Mutating a nanobody against a Methylophaga surface antigen domain-containing protein

The target is a surface antigen domain-containing protein from unclassified Methylophaga: MKGIIIMIATGLSLTINVFAETSNLEFLAGVEAGIDTATAMSDTDLEHTQHVLSAQPIGVAKSWYNEGTSTLYNIKIVKYFQQDKLACVNYDLMVQHNESLDIKPLTACLNHQGNWIASLS

The starting nanobody, numbered sequentially along its chain, is: QVQLQESGGGLVAAGGSLRLSCAASGNIFGRGYAGWYRQAPGKERELVASISRGGITRYADSVKGRFTISRDNAKNTVYLAMASLKPEDTAVYYCAAIEVESASAPVLLEPFYQYWGQGTQVTVSS

In silico complex, binder last:
């Protein structure tokens, strides 16, 4: 029924499927760290975030340091819940850069592809 | 879950010395940061000393030259040697720790610490 189209492109939008969806941009959990470009998560940080949100026990913090951006990240899972039939998580993201600290209470939900997606409030 | 237990607090005359110990129930001090914080009545909790995963130490200006943080990974214990104590050092002293998955040694701000002891009272009489 559905056509599966693999599109490898560098553009802002790319669609090959005749039935393409153009209105639903999804952002990986952790994009909220990018208050400015200095603290934005790299692809590796975003991948690490996916693993932490999938595997970390409630209440146990996970910290890592990106030497390339001089940014320290910490994630602690607060709880898991269900919203609109999706598995969701509340977590605290702490971001430290140059002795400046930002703490963000955030929410992410799993999409159909198995990725934790930022839930913009 | 890692539990931290402080010991070695008490009453001491000004100019005296104390050595605080912080024992952990799990192997945390070789895998992360440890820190000593203190809180006097009516004041915010403040960093006293910290030691990074790589062994780099940091001290509050008010205690430099008088206090020494050290770590014994075989005993899973962190120490604070306090010398030349002053009445203004009177506070509850807390041990804190967190595991960090990096080889680098950035300054670690207080909200990153996950595990905290119950605190030990240090009172310096004038």
């Amino acid at each position: 029924m559905k056509g599966i189209i693999i599109m490898i492109a560098t553009g802002l939008s790319l669609t090959i499927n005749v039935f393409a969806e153009t209105s639903n941009l999804e952002f990986l959990a952790g994009v909220e760290a990018g208050i400015d470009t200095a603290t934005a998560m790299s692809d590796t940080d975003l991948e690490h975030t996916q693993h932490v949100l999938s595997a970390q026990p409630i209440g146990v913090a996970k910290s890592w340091y990106n030497e390339g951006t001089s940014t320290l990240y910490n994630i602690k899972i607060v709880k898991y819940f269900q919203q609109d039939k999706l598995a969701c998580v509340n977590y605290d993201l702490m971001v430290q850069h140059n002795e400046s600290l930002d703490i963000k209470p955030l929410t992410a939900c799993l999409n159909h592809q198995g990725n934790w997606i930022a839930s913009l409030s | 879950q890692v539990q931290l237990q402080e010991s070695g607090g008490g009453l001491v005359a000004a100019g005296g010395s104390l050595r605080l110990s912080c024992a952990a129930s799990g192997n945390i001090f070789g895998r992360g940061y440890a820190g000593w914080y203190r809180q006097a009545p009516g004041k915010e909790r403040e960093l006293v000393a910290s030691i990074s995963r790589g062994g780099i130490t940091r001290y509050a200006d008010s205690v430099k030259g008088r206090f020494t943080i050290s770590r014994d990974n075989a005993k899973n214990t962190v120490y604070l040697a306090m010398a030349s104590l002053k009445p203004e050092d009177t506070a509850v002293y807390y041990c804190a720790a967190i595991e960090v998955e990096s080889a680098s040694a950035p300054v670690l701000l207080e909200p990153f610490y996950q595990y905290w002891g119950q605190g030990t009272q240090v009172t310096v009489s004038s």

Nothing here is measured: all structures and outcomes are computed predictions.

1. Problem: Pro111, in the nanobody's CDR3 loop, rests against target Leu101. What does P111L do? Solution: The mutation is predicted to be harmful, and the starting design remains the parent sequence. The variant cannot be placed reliably on the target. Proline restricts the backbone, so it may help hold the loop in shape.

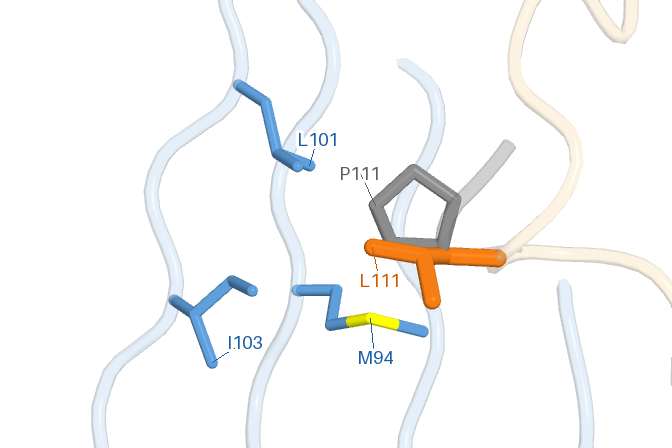
P111L beside target Met94, Leu101 and Ile103, with the old side chain in gray, the new one in orange and target residues in blue. These views use one predicted model apiece and draw its polar contacts as dashes; a bond that most other predictions lack is treated as absent in the text.

2. Problem: In CDR3, Ser104 touches target Tyr65 and hydrogen-bonds to Glu67, while Phe112 lies against target Leu72, Asn74, Met94, Gln96 and Leu101. How do S104T and F112E fare together? Solution: The pair scores below the parent sequence, with no dependable binding position. Putting a charge on a partly hydrophobic patch is a likely cost, though the two effects cannot be separated.

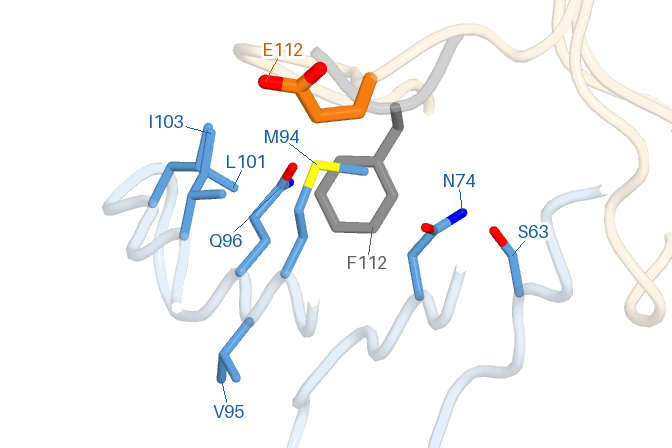
F112E, overlaid on the earlier design's pose, with target Asn74, Met94, Gln96 and Leu101.

3. Problem: CDR3's Ile98 grazes target Ala61, Ser63 and Asn74, and its Leu108 contacts target Leu72. What follows from I98L with L108N? Solution: The modelled interaction gets weaker, and its geometry becomes uncertain. Polar asparagine may be a poor partner for Leu72, but either mutation could be responsible.

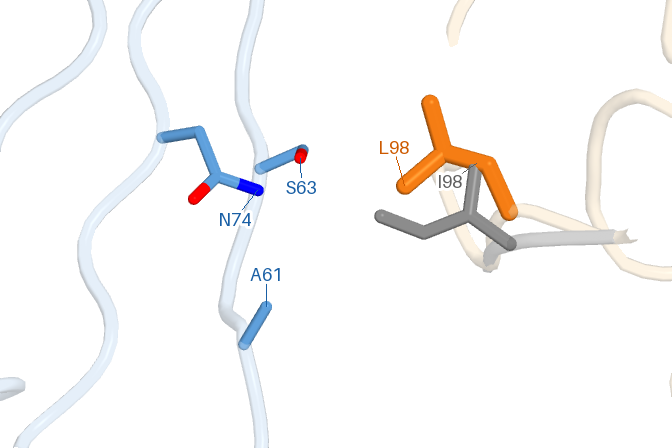
I98L, overlaid on the earlier design's pose, with target Ala61, Ser63 and Asn74.

4. Problem: Val100 in CDR3 sits against target Ser63. Leu109, further along the loop, touches target Gln96 and Glu99 and makes a backbone hydrogen bond to Gln96. What do V100D and L109I do? Solution: Together they are predicted to destabilize the complex, and no clear arrangement emerges. Aspartate may be costly to shield from water, or isoleucine's branching near the backbone may disturb the bond to Gln96.

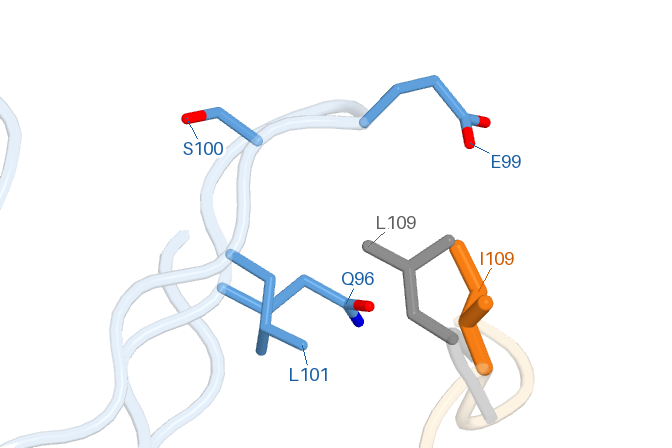
L109I with target Gln96, Glu99, Ser100 and Leu101.

5. Problem: What happens with V100I alone, where the binder's valine meets target Ser63? Solution: The modelled interaction gets stronger, and V100I enters the parent sequence. Ile100 keeps the Ser63 contact, and binder Pro106 now reaches target Leu72. A slightly larger nonpolar side chain probably helps the loop settle against the target.

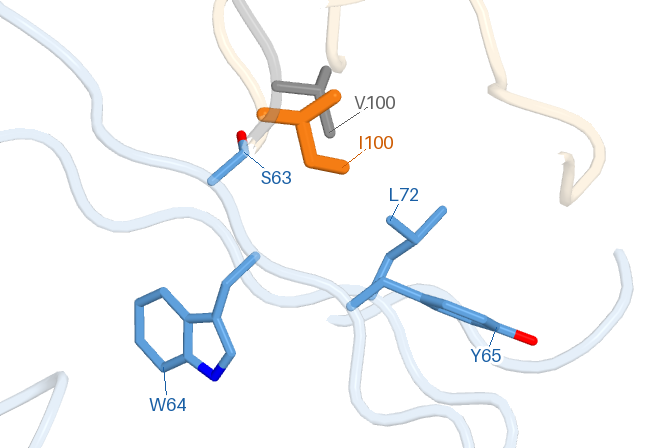
V100I with target Ser63, Trp64, Tyr65 and Leu72.

6. Problem: The binder's Glu99, in CDR3, forms a salt bridge with target Lys62. What is the effect of E99R? Solution: It scores far below the parent sequence. The model finds no convincing placement, plausibly because reversing the charge turns attraction to Lys62 into repulsion.

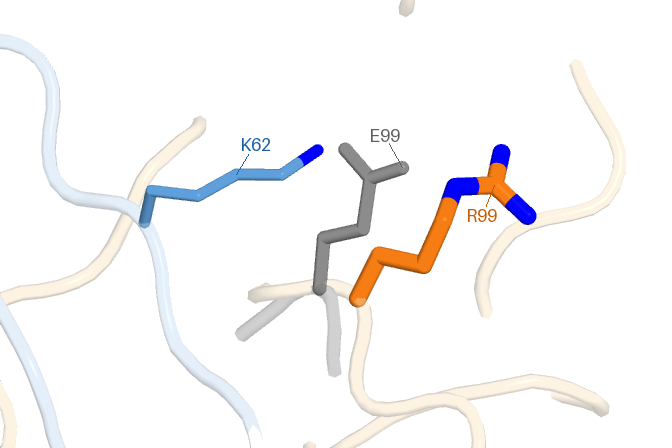
E99R with target Lys62.

7. Problem: Binder Ile98 makes only light contact with target Ser63 and Asn74. How does I98H compare? Solution: It is predicted to be harmful. His98 nevertheless touches and hydrogen-bonds to Ser63, and binder Ala105 gains contact with target Tyr65. These added contacts do not explain the decline.

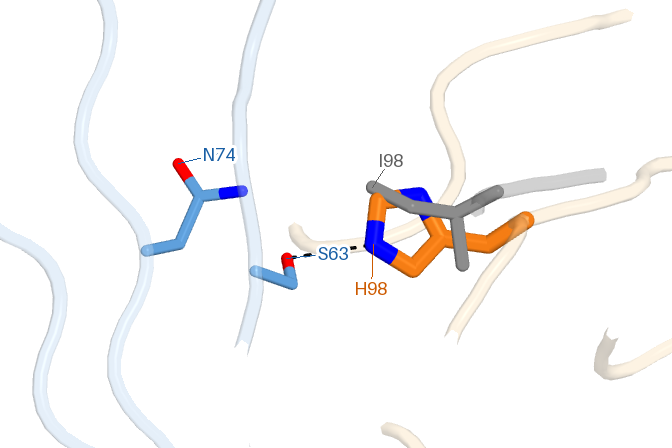
I98H with target Ser63 and Asn74.

8. Problem: In the parent sequence, Phe112 contacts target Leu72, Tyr73, Asn74, Met94, Gln96 and Leu101. What does F112L bring? Solution: It is predicted to stabilize the complex and is carried forward with V100I. Leu112 keeps all those partners except Tyr73. Leucine is still hydrophobic but smaller, and may fit this patch of target strands more comfortably than a rigid ring.

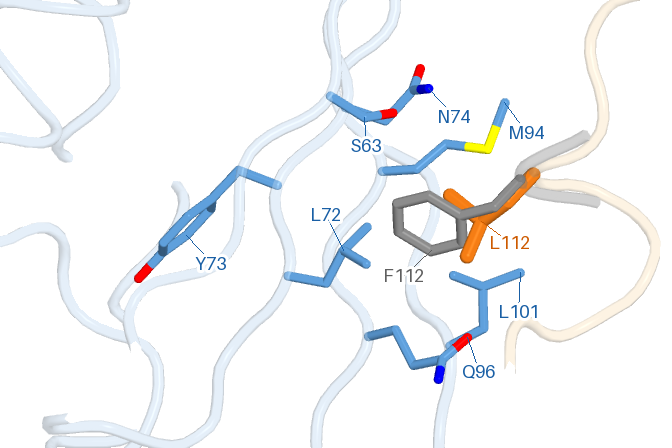
F112L with target Leu72, Tyr73, Asn74, Met94, Gln96 and Leu101.

9. Problem: Val107 in CDR3 makes a backbone hydrogen bond to target Gln96. How does V107E fare? Solution: The modelled interaction gets much weaker, leaving the binder's position unresolved. Glutamate could in principle make the same backbone bond, so that contact offers no direct explanation. Valine may instead support the loop shape that presents it.

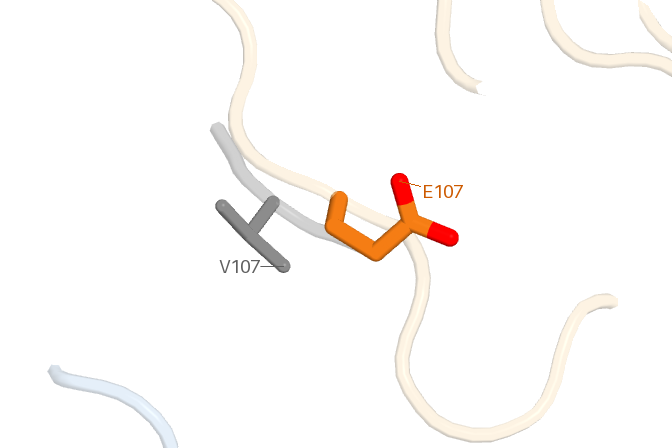
V107E, with no target residue close enough to be drawn.

10. Problem: Binder Pro111 still rests against target Leu101. What does P111L do with V100I and F112L present? Solution: It scores far below the parent sequence. Leu111 keeps the Leu101 contact, but binder Val107 and Leu109 lose their backbone hydrogen bonds to target Gln96, and binder Glu101 loses its packing against target Lys62. Binder Ser102, Ala105 and Pro106 gain contacts with target Glu67, Tyr65 and Gln96, respectively. Such widespread changes suggest that proline organizes the loop.

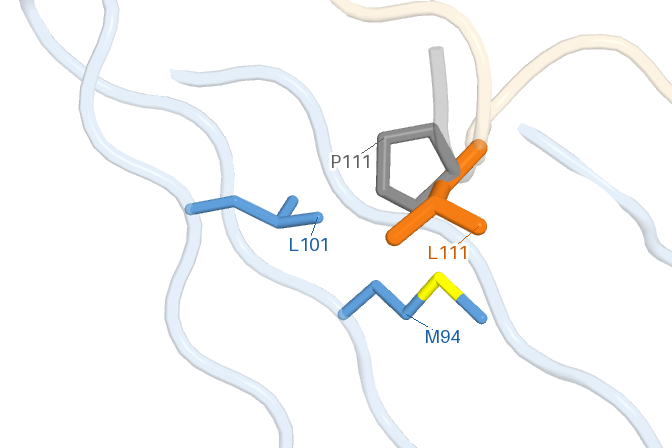
P111L with target Met94 and Leu101.

11. Problem: Binder Leu112 nestles among target Leu72, Asn74, Met94, Gln96 and Leu101. What comes of swapping in its isomer with L112I? Solution: The mutation is predicted to be very harmful, and yields no trustworthy structure of the complex. Isoleucine branches closer to the backbone, so shape apparently matters here as well as hydrophobicity.

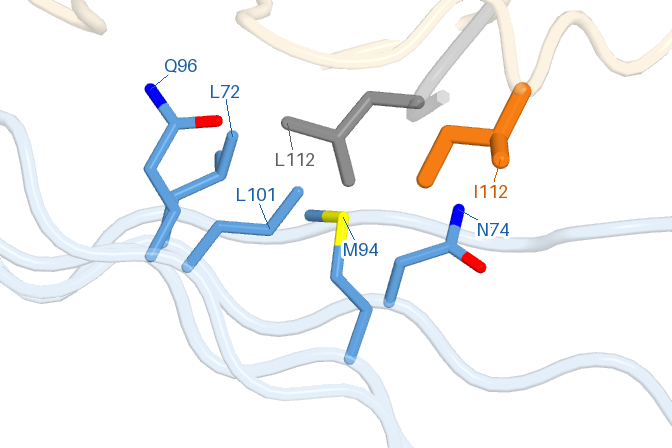
L112I with target Leu72, Asn74, Met94, Gln96 and Leu101.

12. Problem: Binder Ile98 skims target Ala61, Ser63 and Asn74. What does I98Q do? Solution: It is predicted to be harmless, scoring about level with the parent sequence, which keeps Ile98. Gln98 hydrogen-bonds to the backbone of Ala61, and binder Ala105 meets target Tyr65. The new bond may only repay the cost of taking glutamine out of water.

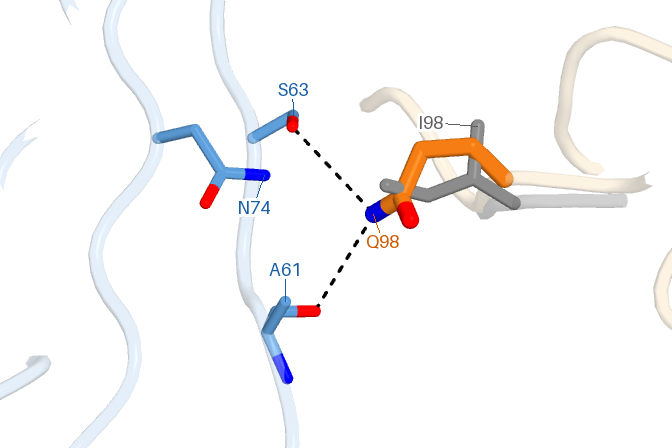
I98Q with target Ala61, Ser63 and Asn74.

13. Problem: Binder Ser104 hydrogen-bonds to target Glu67. How does the design respond to S104W? Solution: The mutation is predicted to destabilize the complex greatly, and the new contacts are uncertain. Tryptophan lacks serine's hydroxyl and may be too bulky beside this target loop.

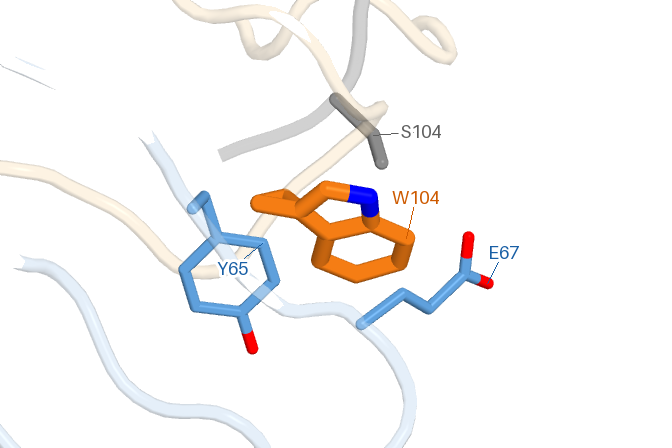
S104W with target Tyr65 and Glu67.

14. Problem: Gly32 in CDR1 has no consistent target contact. Glu101 in CDR3 lies against target Lys62, forms a salt bridge with it, and shares a backbone hydrogen bond with target Ser63. What do G32S and E101D do together? Solution: The modelled interaction gets much stronger, and both join the parent sequence. Asp101 keeps those contacts and adds packing and a hydrogen bond with target His48. Binder Glu99 gains a backbone bond to Ser63, and binder Leu108 gains contact with target Leu72. The shorter acid may seat the loop more snugly. Ser32 still has no steady target partner, but an indirect contribution cannot be excluded.

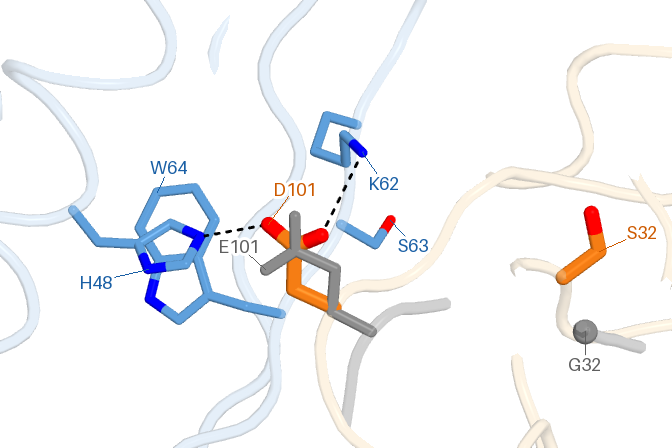
E101D and G32S, with target His48, Lys62, Ser63 and Trp64.

15. Problem: Binder Leu112 contacts target Leu72, Asn74, Met94, Gln96 and Leu101. What is the result of L112W? Solution: It scores far below the parent sequence. Trp112 adds contacts with target Ser63 and Tyr73 and a hydrogen bond to Gln96, but the binder shifts. Despite further new contacts with target Leu72 and Glu67, binder Glu99 loses its bonds to Lys62 and Ser63, and binder Asp101 loses its hydrogen bond to His48. The large ring probably pushes the loop away from this polar network.

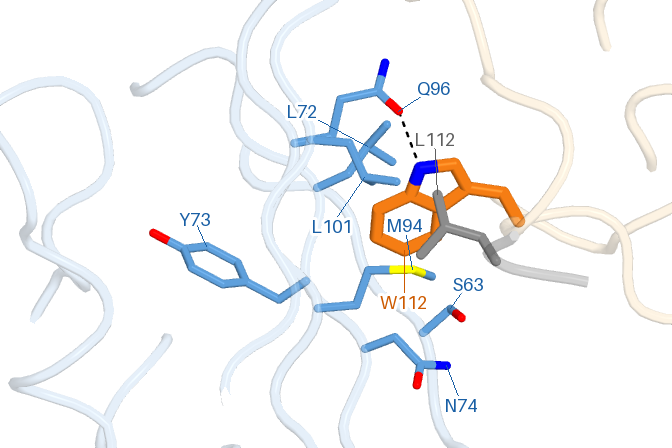
L112W with target Ser63, Leu72, Tyr73, Asn74, Met94, Gln96 and Leu101.

The best design carries G32S, V100I, E101D and F112L, scores far above the start, and has a confidently predicted interface: QVQLQESGGGLVAAGGSLRLSCAASGNIFGRSYAGWYRQAPGKERELVASISRGGITRYADSVKGRFTISRDNAKNTVYLAMASLKPEDTAVYYCAAIEIDSASAPVLLEPLYQYWGQGTQVTVSS

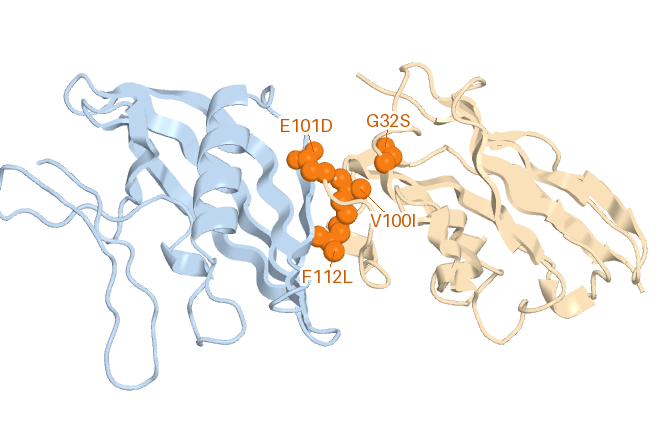
The final complex, with the target in pale blue, the binder in pale orange and side chains that differ from the start as orange spheres.

The predictions favor an interface carried by CDR3. At one end, acidic binder residues Glu99 and Asp101 pair with target Lys62 and bond to the backbone of Ser63, with Asp101 also reaching His48, although it is tested only alongside Ser32. Between them, isoleucine is preferred to valine. Further along, small polar Ser104 suits target Glu67, the backbones of Val107 and Leu109 hold target Gln96, and Pro111 appears to maintain the loop's shape. At binder position 112, leucine is the best side chain tried for the patch around target Leu72, Met94 and Leu101.

In the binder, the predictions argue against a positive charge at 99, histidine at 98, great bulk at 104, glutamate at 107, leucine at 111, and isoleucine or tryptophan at 112. They favor preserving the loop's fit and its existing bonds over simply adding contacts.